Side-chain substitutions at an antibody Fv interface

The starting design is an antibody Fv modelled against a largely helical surface of a dinitrogenase iron-molybdenum cofactor biosynthesis domain-containing protein from Syntrophaceae. All structures are computed rather than measured, and each effect on binding is a judgment drawn from the predicted interface.

Target sequence: MKVAIPMFKDRISPLFSTAPEALLVQTEGGRVCGSWKINLARLSPTERRVKFLGLGIEALFCGGIDEATRRWFERQGIHVEDNRMGNAMEILERHLYASCSERLNET

Starting design: VH: QITLKESGPTLVKPTQTLTLTCTFSGFSLSTNNMAVSWIRQPPGKALEWLASIFAKDDKDNNPSLKSRLTVTKDTSKNQVVLTMTNMDPVDTATYYCARPDRPPLAPTGLDIWGQGTLVTVSS VL: DIQMTQSPSSLSTSVGDRVTITCRASQDVHFLLAWYQQKPGKAPKLLIYAADRLQSGVASRFSGSGSGTDFTFTISSLQPEDVATYFCQQYVEIPWTFGQGTKLEIK

The predicted pose of the binder on its target:
């Protein structure tokens, strides 16, 4: 599972549109397998959207995002978890823990 | 294996409401962020996108049809339903339901199509 | 709306020949362009997505290129089973729009 998180320092950016960077995270079986920083500076709004799409992500974890942009990602098959706040890795790990617990209980 | 099949009337009179059902198997609208789309093709003409519906009831309609379209879903029956009001002979077309393939992470075109159903609008 | 214009509208050529079909968008569609094959009485079949990516199970003689507004679809060596109508489609902005089609025939 590959996800992107628009960032400001170690926190989820309050706004998708102004985030200076993003964290790209690869997960497998509920575990983080890798993460990479992505530079978002100097991108137009359209360049920003297309750049995220080109990363091949399944989900976007972000703060505030306008409805038109959220819908654009959803139409492209990217799930948007908006209105998130706080430490980015804590939010992601909480999401992964819920999914992983279900799988472990089945074994 | 994912399959889609359109069903509904093949003949509709002008001004009537058309109701088409897309029945699917091999996936659930309650899982993942998958859209099901309605596309039509008038005889000898280009394909026209009509509407899409998503797992969370998000919907998109082609604005050129001025809210004549309603798209709904019934996840318990694995169905998506298109309703189109005030039919006119220019709406004569083959109607398809279609969706992108599940998951490559990059967005794809519409990979999975139903066989289509010809709807004729005539007095 | 983004208008898609194909050229030529019809084409007649010989088995083994190279076929080239072009598609022009009225606005920038980046790489979000697909090519479809449609045989009479059948639903469209996706051949190419993201401008240049070959769909799984599609023969390698089919290819796509371009970005932005100008796109090309190529059949490297025409086979008898390739007689069909070919369409481009943009999926960057709703309404999704399709080209008018190119009817391909064998001499």
């Amino acid at each position: 599972m590959k996800v992107a998180i628009p960032m400001f320092k170690d926190r989820i950016s309050p706004l998708f549109s102004t985030a200076p960077e993003a964290l790209l995270v690869q997960t497998e079986g509920g575990r983080v397998c890798g993460s990479w920083k992505i530079n978002l500076a100097r991108l137009s709004p359209t360049e920003r959207r297309v750049k995220f799409l080109g990363l091949g992500i399944e989900a976007l974890f972000c703060g505030g995002i306008d409805e038109a942009t959220r819908r654009w990602f959803e139409r492209q098959g990217i799930h948007v978890e908006d209105n998130r706040m706080g430490n980015a890795m804590e939010i992601l790990e909480r999401h992964l823990y819920a999914s992983c617990s279900e799988r472990l209980n089945e074994t | 294996q994912i399959t889609l099949k359109e069903s509904g009337p093949t003949l509709v009179k002008p001004t009537q409401t058309l109701t088409l059902t897309c029945t699917f198997s091999g996936f659930s609208l309650s899982t993942n962020n998958m859209a099901v789309s309605w596309i039509r093709q008038p005889p000898g003409k280009a394909l026209e996108w009509l509407a899409s519906i998503f797992a969370k009831d998000d919907k998109d309609n082609n604005p050129s049809l001025k809210s004549r379209l309603t798209v709904t879903k019934d996840t318990s029956k694995n169905q998506v339903v298109l309703t189109m009001t005030n039919m006119d002979p220019v709406d004569t077309a083959t109607y398809y339901c279609a969706r992108p393939d599940r998951p490559p992470l990059a967005p794809t075109g519409l990979d999975i199509w139903g066989q289509g159903t010809l709807v004729t609008v005539s007095s | 709306d983004i208008q898609m214009t194909q050229s030529p509208s019809s084409l007649s050529t010989s088995v083994g020949d190279r076929v080239t079909i072009t598609c022009r968008a009225s606005q920038d569609v980046h790489f979000l362009l697909a090519w479809y094959q449609q045989k009479p009485g059948k639903a469209p079949k996706l051949l190419i997505y993201a401008a240049d990516r070959l769909q799984s199970g599609v023969a390698s003689r089919f290819s796509g290129s371009g970005s932005g507004t100008d796109f090309t679809f190529t059949i490297s060596s025409l086979q008898p089973e390739d007689v069909a109508t070919y369409f481009c489609q943009q999926y960057v902005e709703i309404p999704w729009t399709f080209g008018q089609g190119t009817k391909l025939e064998i001499k």

Residues are numbered sequentially along each chain. In CDR-H2, heavy-chain Asp58 and Asp60 face the target's Arg70, Arg71 and Arg75, while heavy-chain Phe54 and light-chain Ile94 and Trp96 gather around that last arginine. CDR-L1 lies across target Thr46, Val50, Leu53 and Trp72, CDR-L3 makes polar contacts with target Arg49, Trp72 and Gln76, and CDR-H3 rests against target Leu53, Gly56 and Glu58. Each step alters the best design so far, called the parent.

1. Heavy-chain Asp58Gln replaces a CDR-H2 aspartate that forms a salt bridge with target Arg70 and leans on Arg71. For this variant, the predicted strength of binding grows, and it becomes the parent. Glutamine gives up the salt bridge but stays against target Arg71 and hydrogen-bonds to its backbone. The longer side chain, whose amide can donate a hydrogen bond, probably suits this spot better than a short carboxylate.

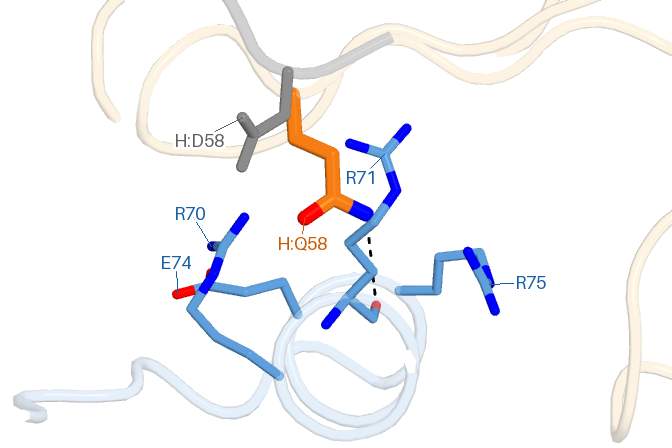
Heavy-chain Asp58Gln, with the old side chain in gray, the new one in orange, and target Arg70, Arg71, Glu74 and Arg75 in blue. Only one of the repeated predictions is pictured each time, with dashes for its possible hydrogen bonds; a bond that most other predictions lack is treated as absent in the text.

2. Light-chain Glu93Trp puts a bulky aromatic in place of the CDR-L3 glutamate that pairs with target Arg49. The variant shows greatly reduced predicted binding, and the parent stays. The complex cannot be modelled reliably, so the new contacts are unknown. Lost charge, added bulk or both could be responsible.

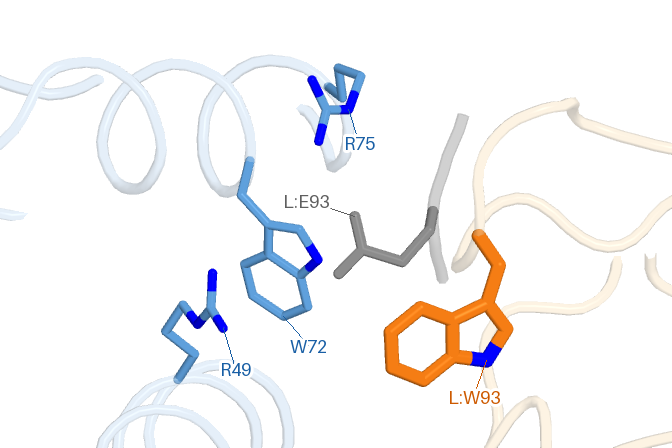
Light-chain Glu93Trp beside target Arg49, Trp72 and Arg75.

3. Light-chain Glu93Gln keeps the shape of the same glutamate but removes the charge it offers target Arg49. Benchmarked against the parent, the variant ranks far lower for predicted binding and is dropped. Again, no dependable placement emerges. Since glutamine adds almost no bulk, the missing negative charge is the likely cause.

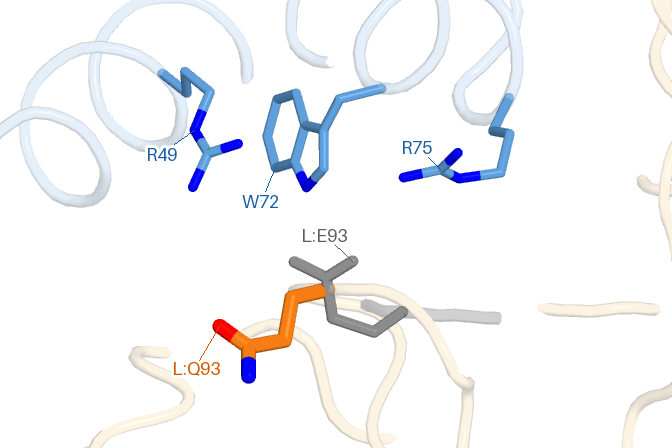
Light-chain Glu93Gln beside target Arg49, Trp72 and Arg75.

4. Light-chain Glu93Tyr offers target Arg49 a ring and a hydroxyl in place of its salt-bridge partner. The computed strength of binding shrinks sharply, and the glutamate is retained. The variant's position on the target is too uncertain to assign contacts. All three neutral replacements fare badly despite their different shapes, which suggests that the carboxylate itself is needed.

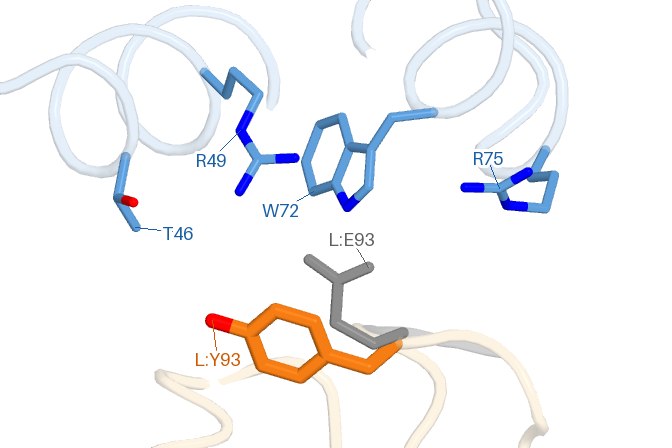
Light-chain Glu93Tyr, laid onto the parent's pose, with target Thr46, Arg49, Trp72 and Arg75.

5. Light-chain Val92Tyr enlarges a CDR-L3 residue whose backbone hydrogen-bonds to target Trp72. The variant shows improved predicted binding and becomes the parent. Tyrosine keeps the backbone bond, settles against target Trp72 and adds a hydrogen bond to target Arg49. A side chain that reaches farther than valine plausibly fills space left open between the two proteins.

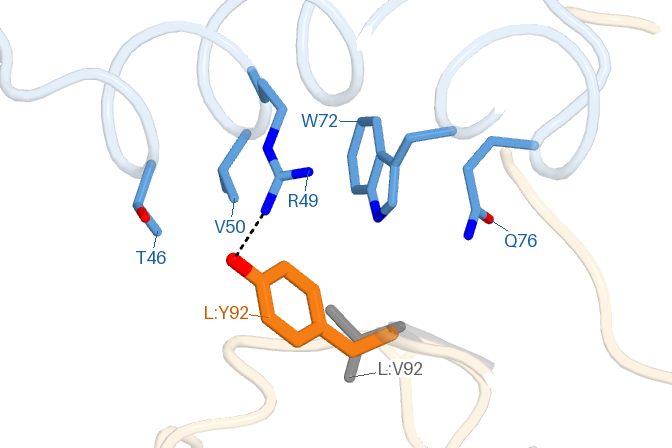
Light-chain Val92Tyr among target Thr46, Arg49, Val50, Trp72 and Gln76.

6. Light-chain Phe31Tyr adds a hydroxyl to a CDR-L1 ring that lies on target Val50 and Leu53. Set against the parent, the variant ranks about equally for predicted binding and is not adopted. Tyrosine hydrogen-bonds to the backbone of target Gly54 in place of the earlier packing. The polar gain and the hydrophobic loss may roughly cancel.

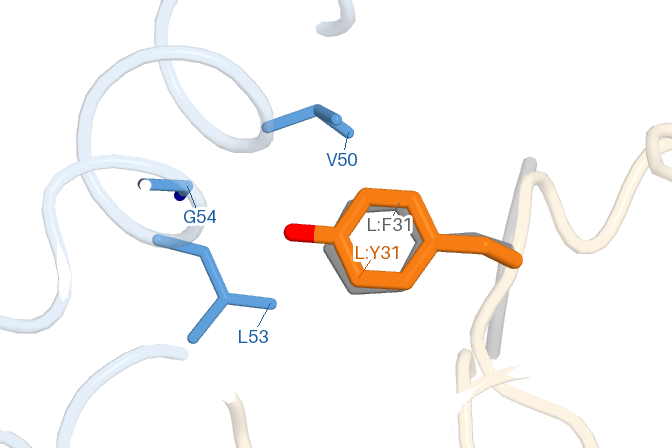
Light-chain Phe31Tyr near target Val50, Leu53 and Gly54.

7. Light-chain Tyr92Leu removes the side chain that covers target Trp72 and hydrogen-bonds to Arg49. The predicted strength of binding persists at about the same level, so tyrosine stays. Leucine preserves the backbone bond to target Trp72 and touches Thr46. The hydroxyl's bond therefore seems dispensable, and the advantage over valine more likely comes from reach and packing.

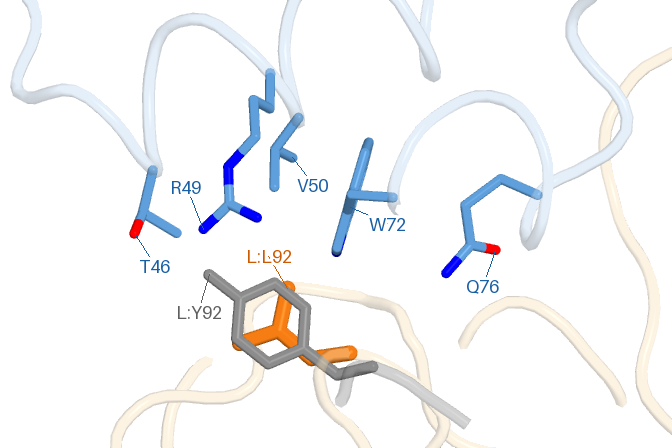
Light-chain Tyr92Leu among target Thr46, Arg49, Val50, Trp72 and Gln76.

8. Heavy-chain Pro104Tyr replaces a CDR-H3 proline that rests against target Glu58. The variant shows essentially unchanged predicted binding, and proline is kept. Tyrosine rests against the same glutamate and finds no additional partner, so its larger ring apparently adds little.

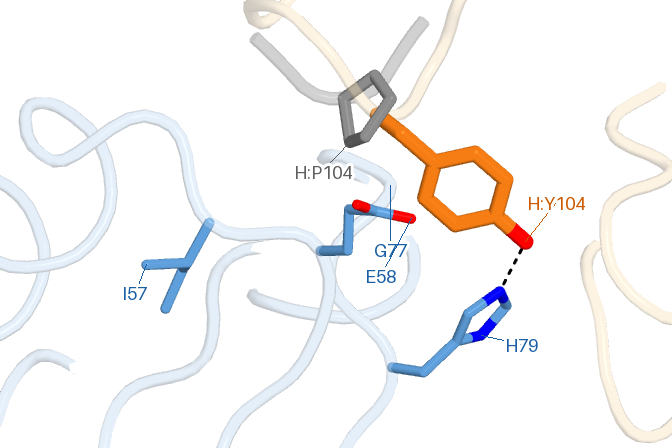
Heavy-chain Pro104Tyr near target Ile57, Glu58, Gly77 and His79.

9. Heavy-chain Leu105Gly deletes a CDR-H3 side chain that, in the present parent, only grazes target Gly56. Compared with that parent, the variant ranks higher for predicted binding and is carried forward. Glycine brushes target Leu53, Gly56, Ile57 and Glu58, while elsewhere heavy-chain Lys56 gains packing against target Glu74. Removing an underused side chain and freeing the backbone may let the loops settle better, though such faint local contacts do not establish the cause.

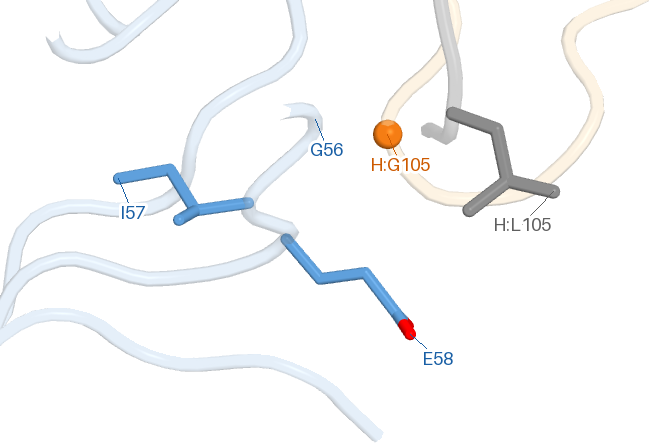
Heavy-chain Leu105Gly beside target Gly56, Ile57 and Glu58.

10. Heavy-chain Lys59Ala shortens a CDR-H2 residue that hydrogen-bonds to target Arg71 through its own backbone. For this variant, the modelled strength of binding shrinks greatly, and lysine stays. The backbone bond survives, but neighboring contacts shift. Heavy-chain Phe54 now touches target Glu74, and heavy-chain Gln58 bonds to target Arg70. Meanwhile, heavy-chain Lys56 loses its packing and salt bridge with target Glu74 and its bond to the backbone of target Val80. The replaced lysine may thus act indirectly, by maintaining the loop's arrangement.

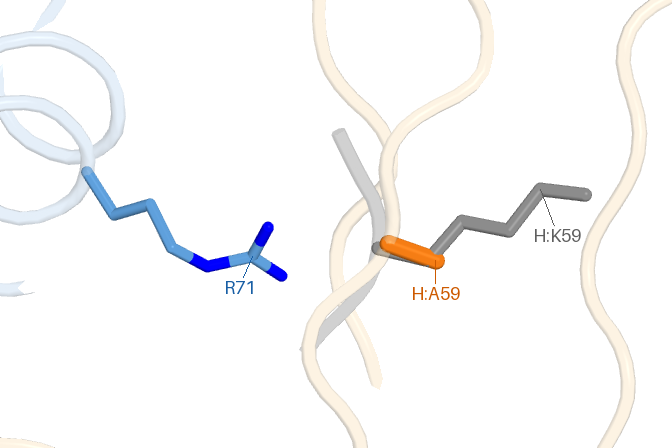
Heavy-chain Lys59Ala beside target Arg71.

11. Heavy-chain Gln58Asp restores the starting residue where glutamine lies against target Arg71 and bonds to its backbone. The variant shows reduced predicted binding and is set aside. Aspartate forms salt bridges with target Arg70 and Arg71, but glutamine's bond is gone. Also lost are the packing of heavy-chain Lys56 on target Glu74 and the hydrogen bonds from heavy-chain Lys59 to target Arg71 and from heavy-chain Arg102 to target Gln76. As in step 1, the overall fit appears to outweigh charge pairing here.

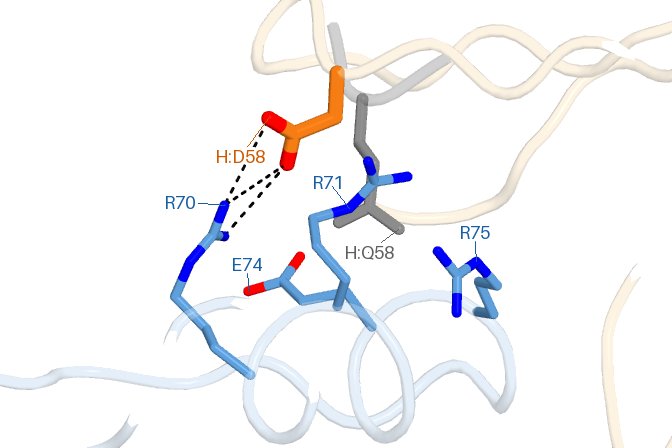
Heavy-chain Gln58Asp with target Arg70, Arg71, Glu74 and Arg75.

12. Heavy-chain Arg102Leu replaces a CDR-H3 arginine that hydrogen-bonds to the backbone of target Arg75 and Gln76 and lies against Gly77. Benchmarked against the parent, the variant ranks lower for predicted binding, so arginine remains. Leucine makes no lasting contact with the target. Arginine probably caps the carbonyls exposed at the end of the target helix, which a shorter, nonpolar side chain cannot do.

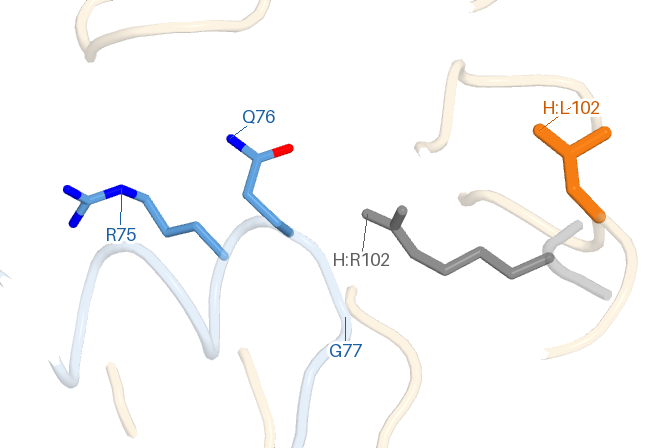
Heavy-chain Arg102Leu near target Arg75, Gln76 and Gly77.

13. Light-chain Leu32Tyr enlarges a CDR-L1 leucine nestled against target Leu53 and Trp72. The expected strength of binding shrinks steeply, and the parent stands. No trustworthy arrangement of the complex is obtained. The likeliest reading is that a long, rigid ring with a polar tip does not fit this hydrophobic space.

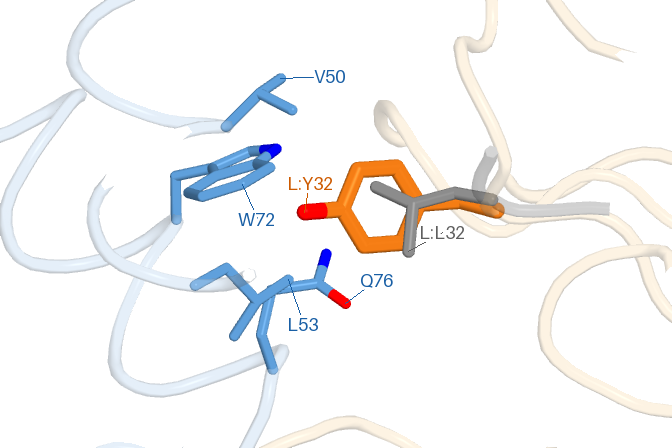
Light-chain Leu32Tyr among target Val50, Leu53, Trp72 and Gln76.

14. Heavy-chain Asp60Gly removes the CDR-H2 carboxylate that bridges target Arg71 and Arg75. The variant shows much reduced predicted binding and is discarded. Glycine has no stable partner on the target, and the Fv docks differently. The change suggests that these salt bridges help fix the antibody's orientation.

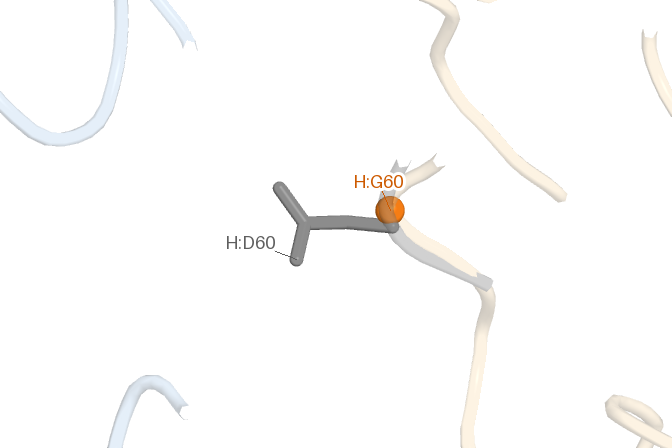
Heavy-chain Asp60Gly, with the parent laid onto the variant's pose and no target residue near enough to draw.

15. Heavy-chain Asn32Leu alters a CDR-H1 residue whose backbone hydrogen-bonds to target His79. Beside the parent, the variant ranks about equally for computed binding, and asparagine is kept. Leucine lies against the histidine instead of bonding to it, so either kind of contact seems to serve.

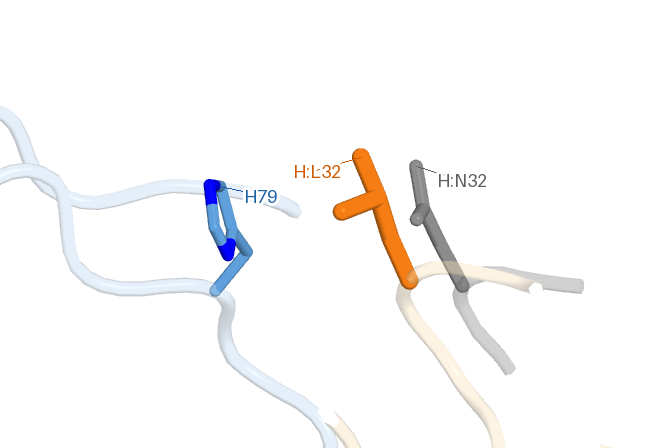
Heavy-chain Asn32Leu beside target His79.

16. Light-chain Tyr92Leu, now in a parent carrying heavy-chain Gly105, again removes the side chain that meets target Arg49 and Trp72. The predicted strength of binding persists with little change, and tyrosine remains. Leucine loses the bond to target Arg49 but touches target Thr46 and Trp72, keeping the backbone bond to the latter. As in step 7, packing appears sufficient.

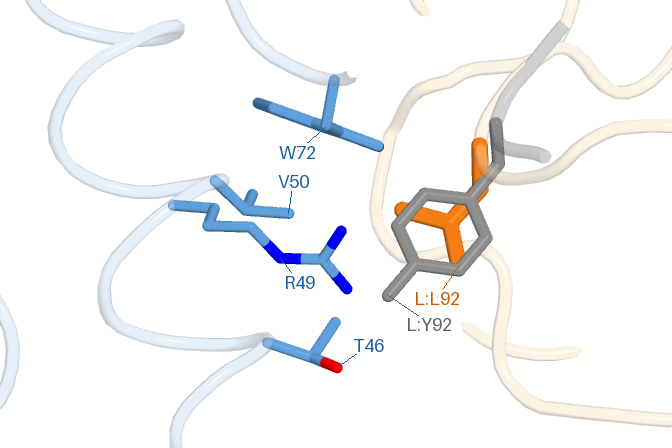
Light-chain Tyr92Leu among target Thr46, Arg49, Val50 and Trp72.

The best design of the series is the parent formed in step 9, heavy-chain Asp58Gln + heavy-chain Leu105Gly + light-chain Val92Tyr. It ranks far above the starting design for predicted binding, and its interface is modelled with confidence.

Final design: VH: QITLKESGPTLVKPTQTLTLTCTFSGFSLSTNNMAVSWIRQPPGKALEWLASIFAKDQKDNNPSLKSRLTVTKDTSKNQVVLTMTNMDPVDTATYYCARPDRPPGAPTGLDIWGQGTLVTVSS VL: DIQMTQSPSSLSTSVGDRVTITCRASQDVHFLLAWYQQKPGKAPKLLIYAADRLQSGVASRFSGSGSGTDFTFTISSLQPEDVATYFCQQYYEIPWTFGQGTKLEIK

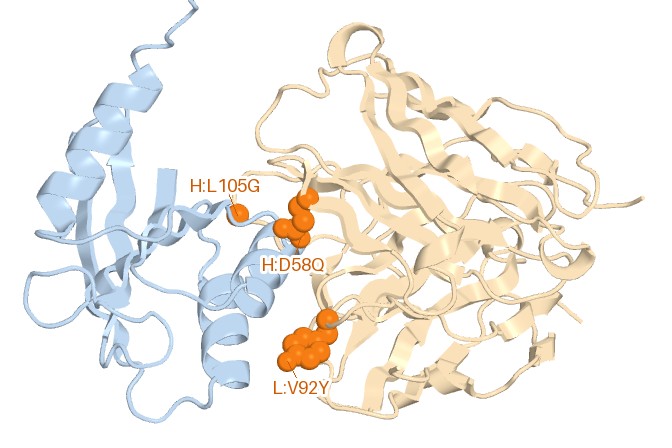
The whole final complex, with the target in pale blue, the binder in pale orange and the side chains that differ from the start as orange spheres.

Against this target, the predictions favor acidic side chains at specific positions: light-chain Glu93 for target Arg49 and Arg75, and heavy-chain Asp60 for target Arg71 and Arg75. They also favor long hydrogen-bond donors that reach the target's backbone, namely heavy-chain Gln58 and Arg102. Around target Leu53 and Trp72, they prefer leucine to tyrosine at light-chain position 32, and either of these to valine at light-chain position 92. Glycine is preferred to leucine at heavy-chain position 105, and heavy-chain Lys59 is worth keeping, apparently to support its loop. Light-chain position 31 and heavy-chain positions 32 and 104 tolerate the substitutions tried, without gain.

The predictions argue against neutralizing either anchoring acid, crowding light-chain position 32, or placing aspartate at heavy-chain position 58 merely because arginines are near. They also caution against treating a side chain as expendable just because its residue meets the target only through the backbone.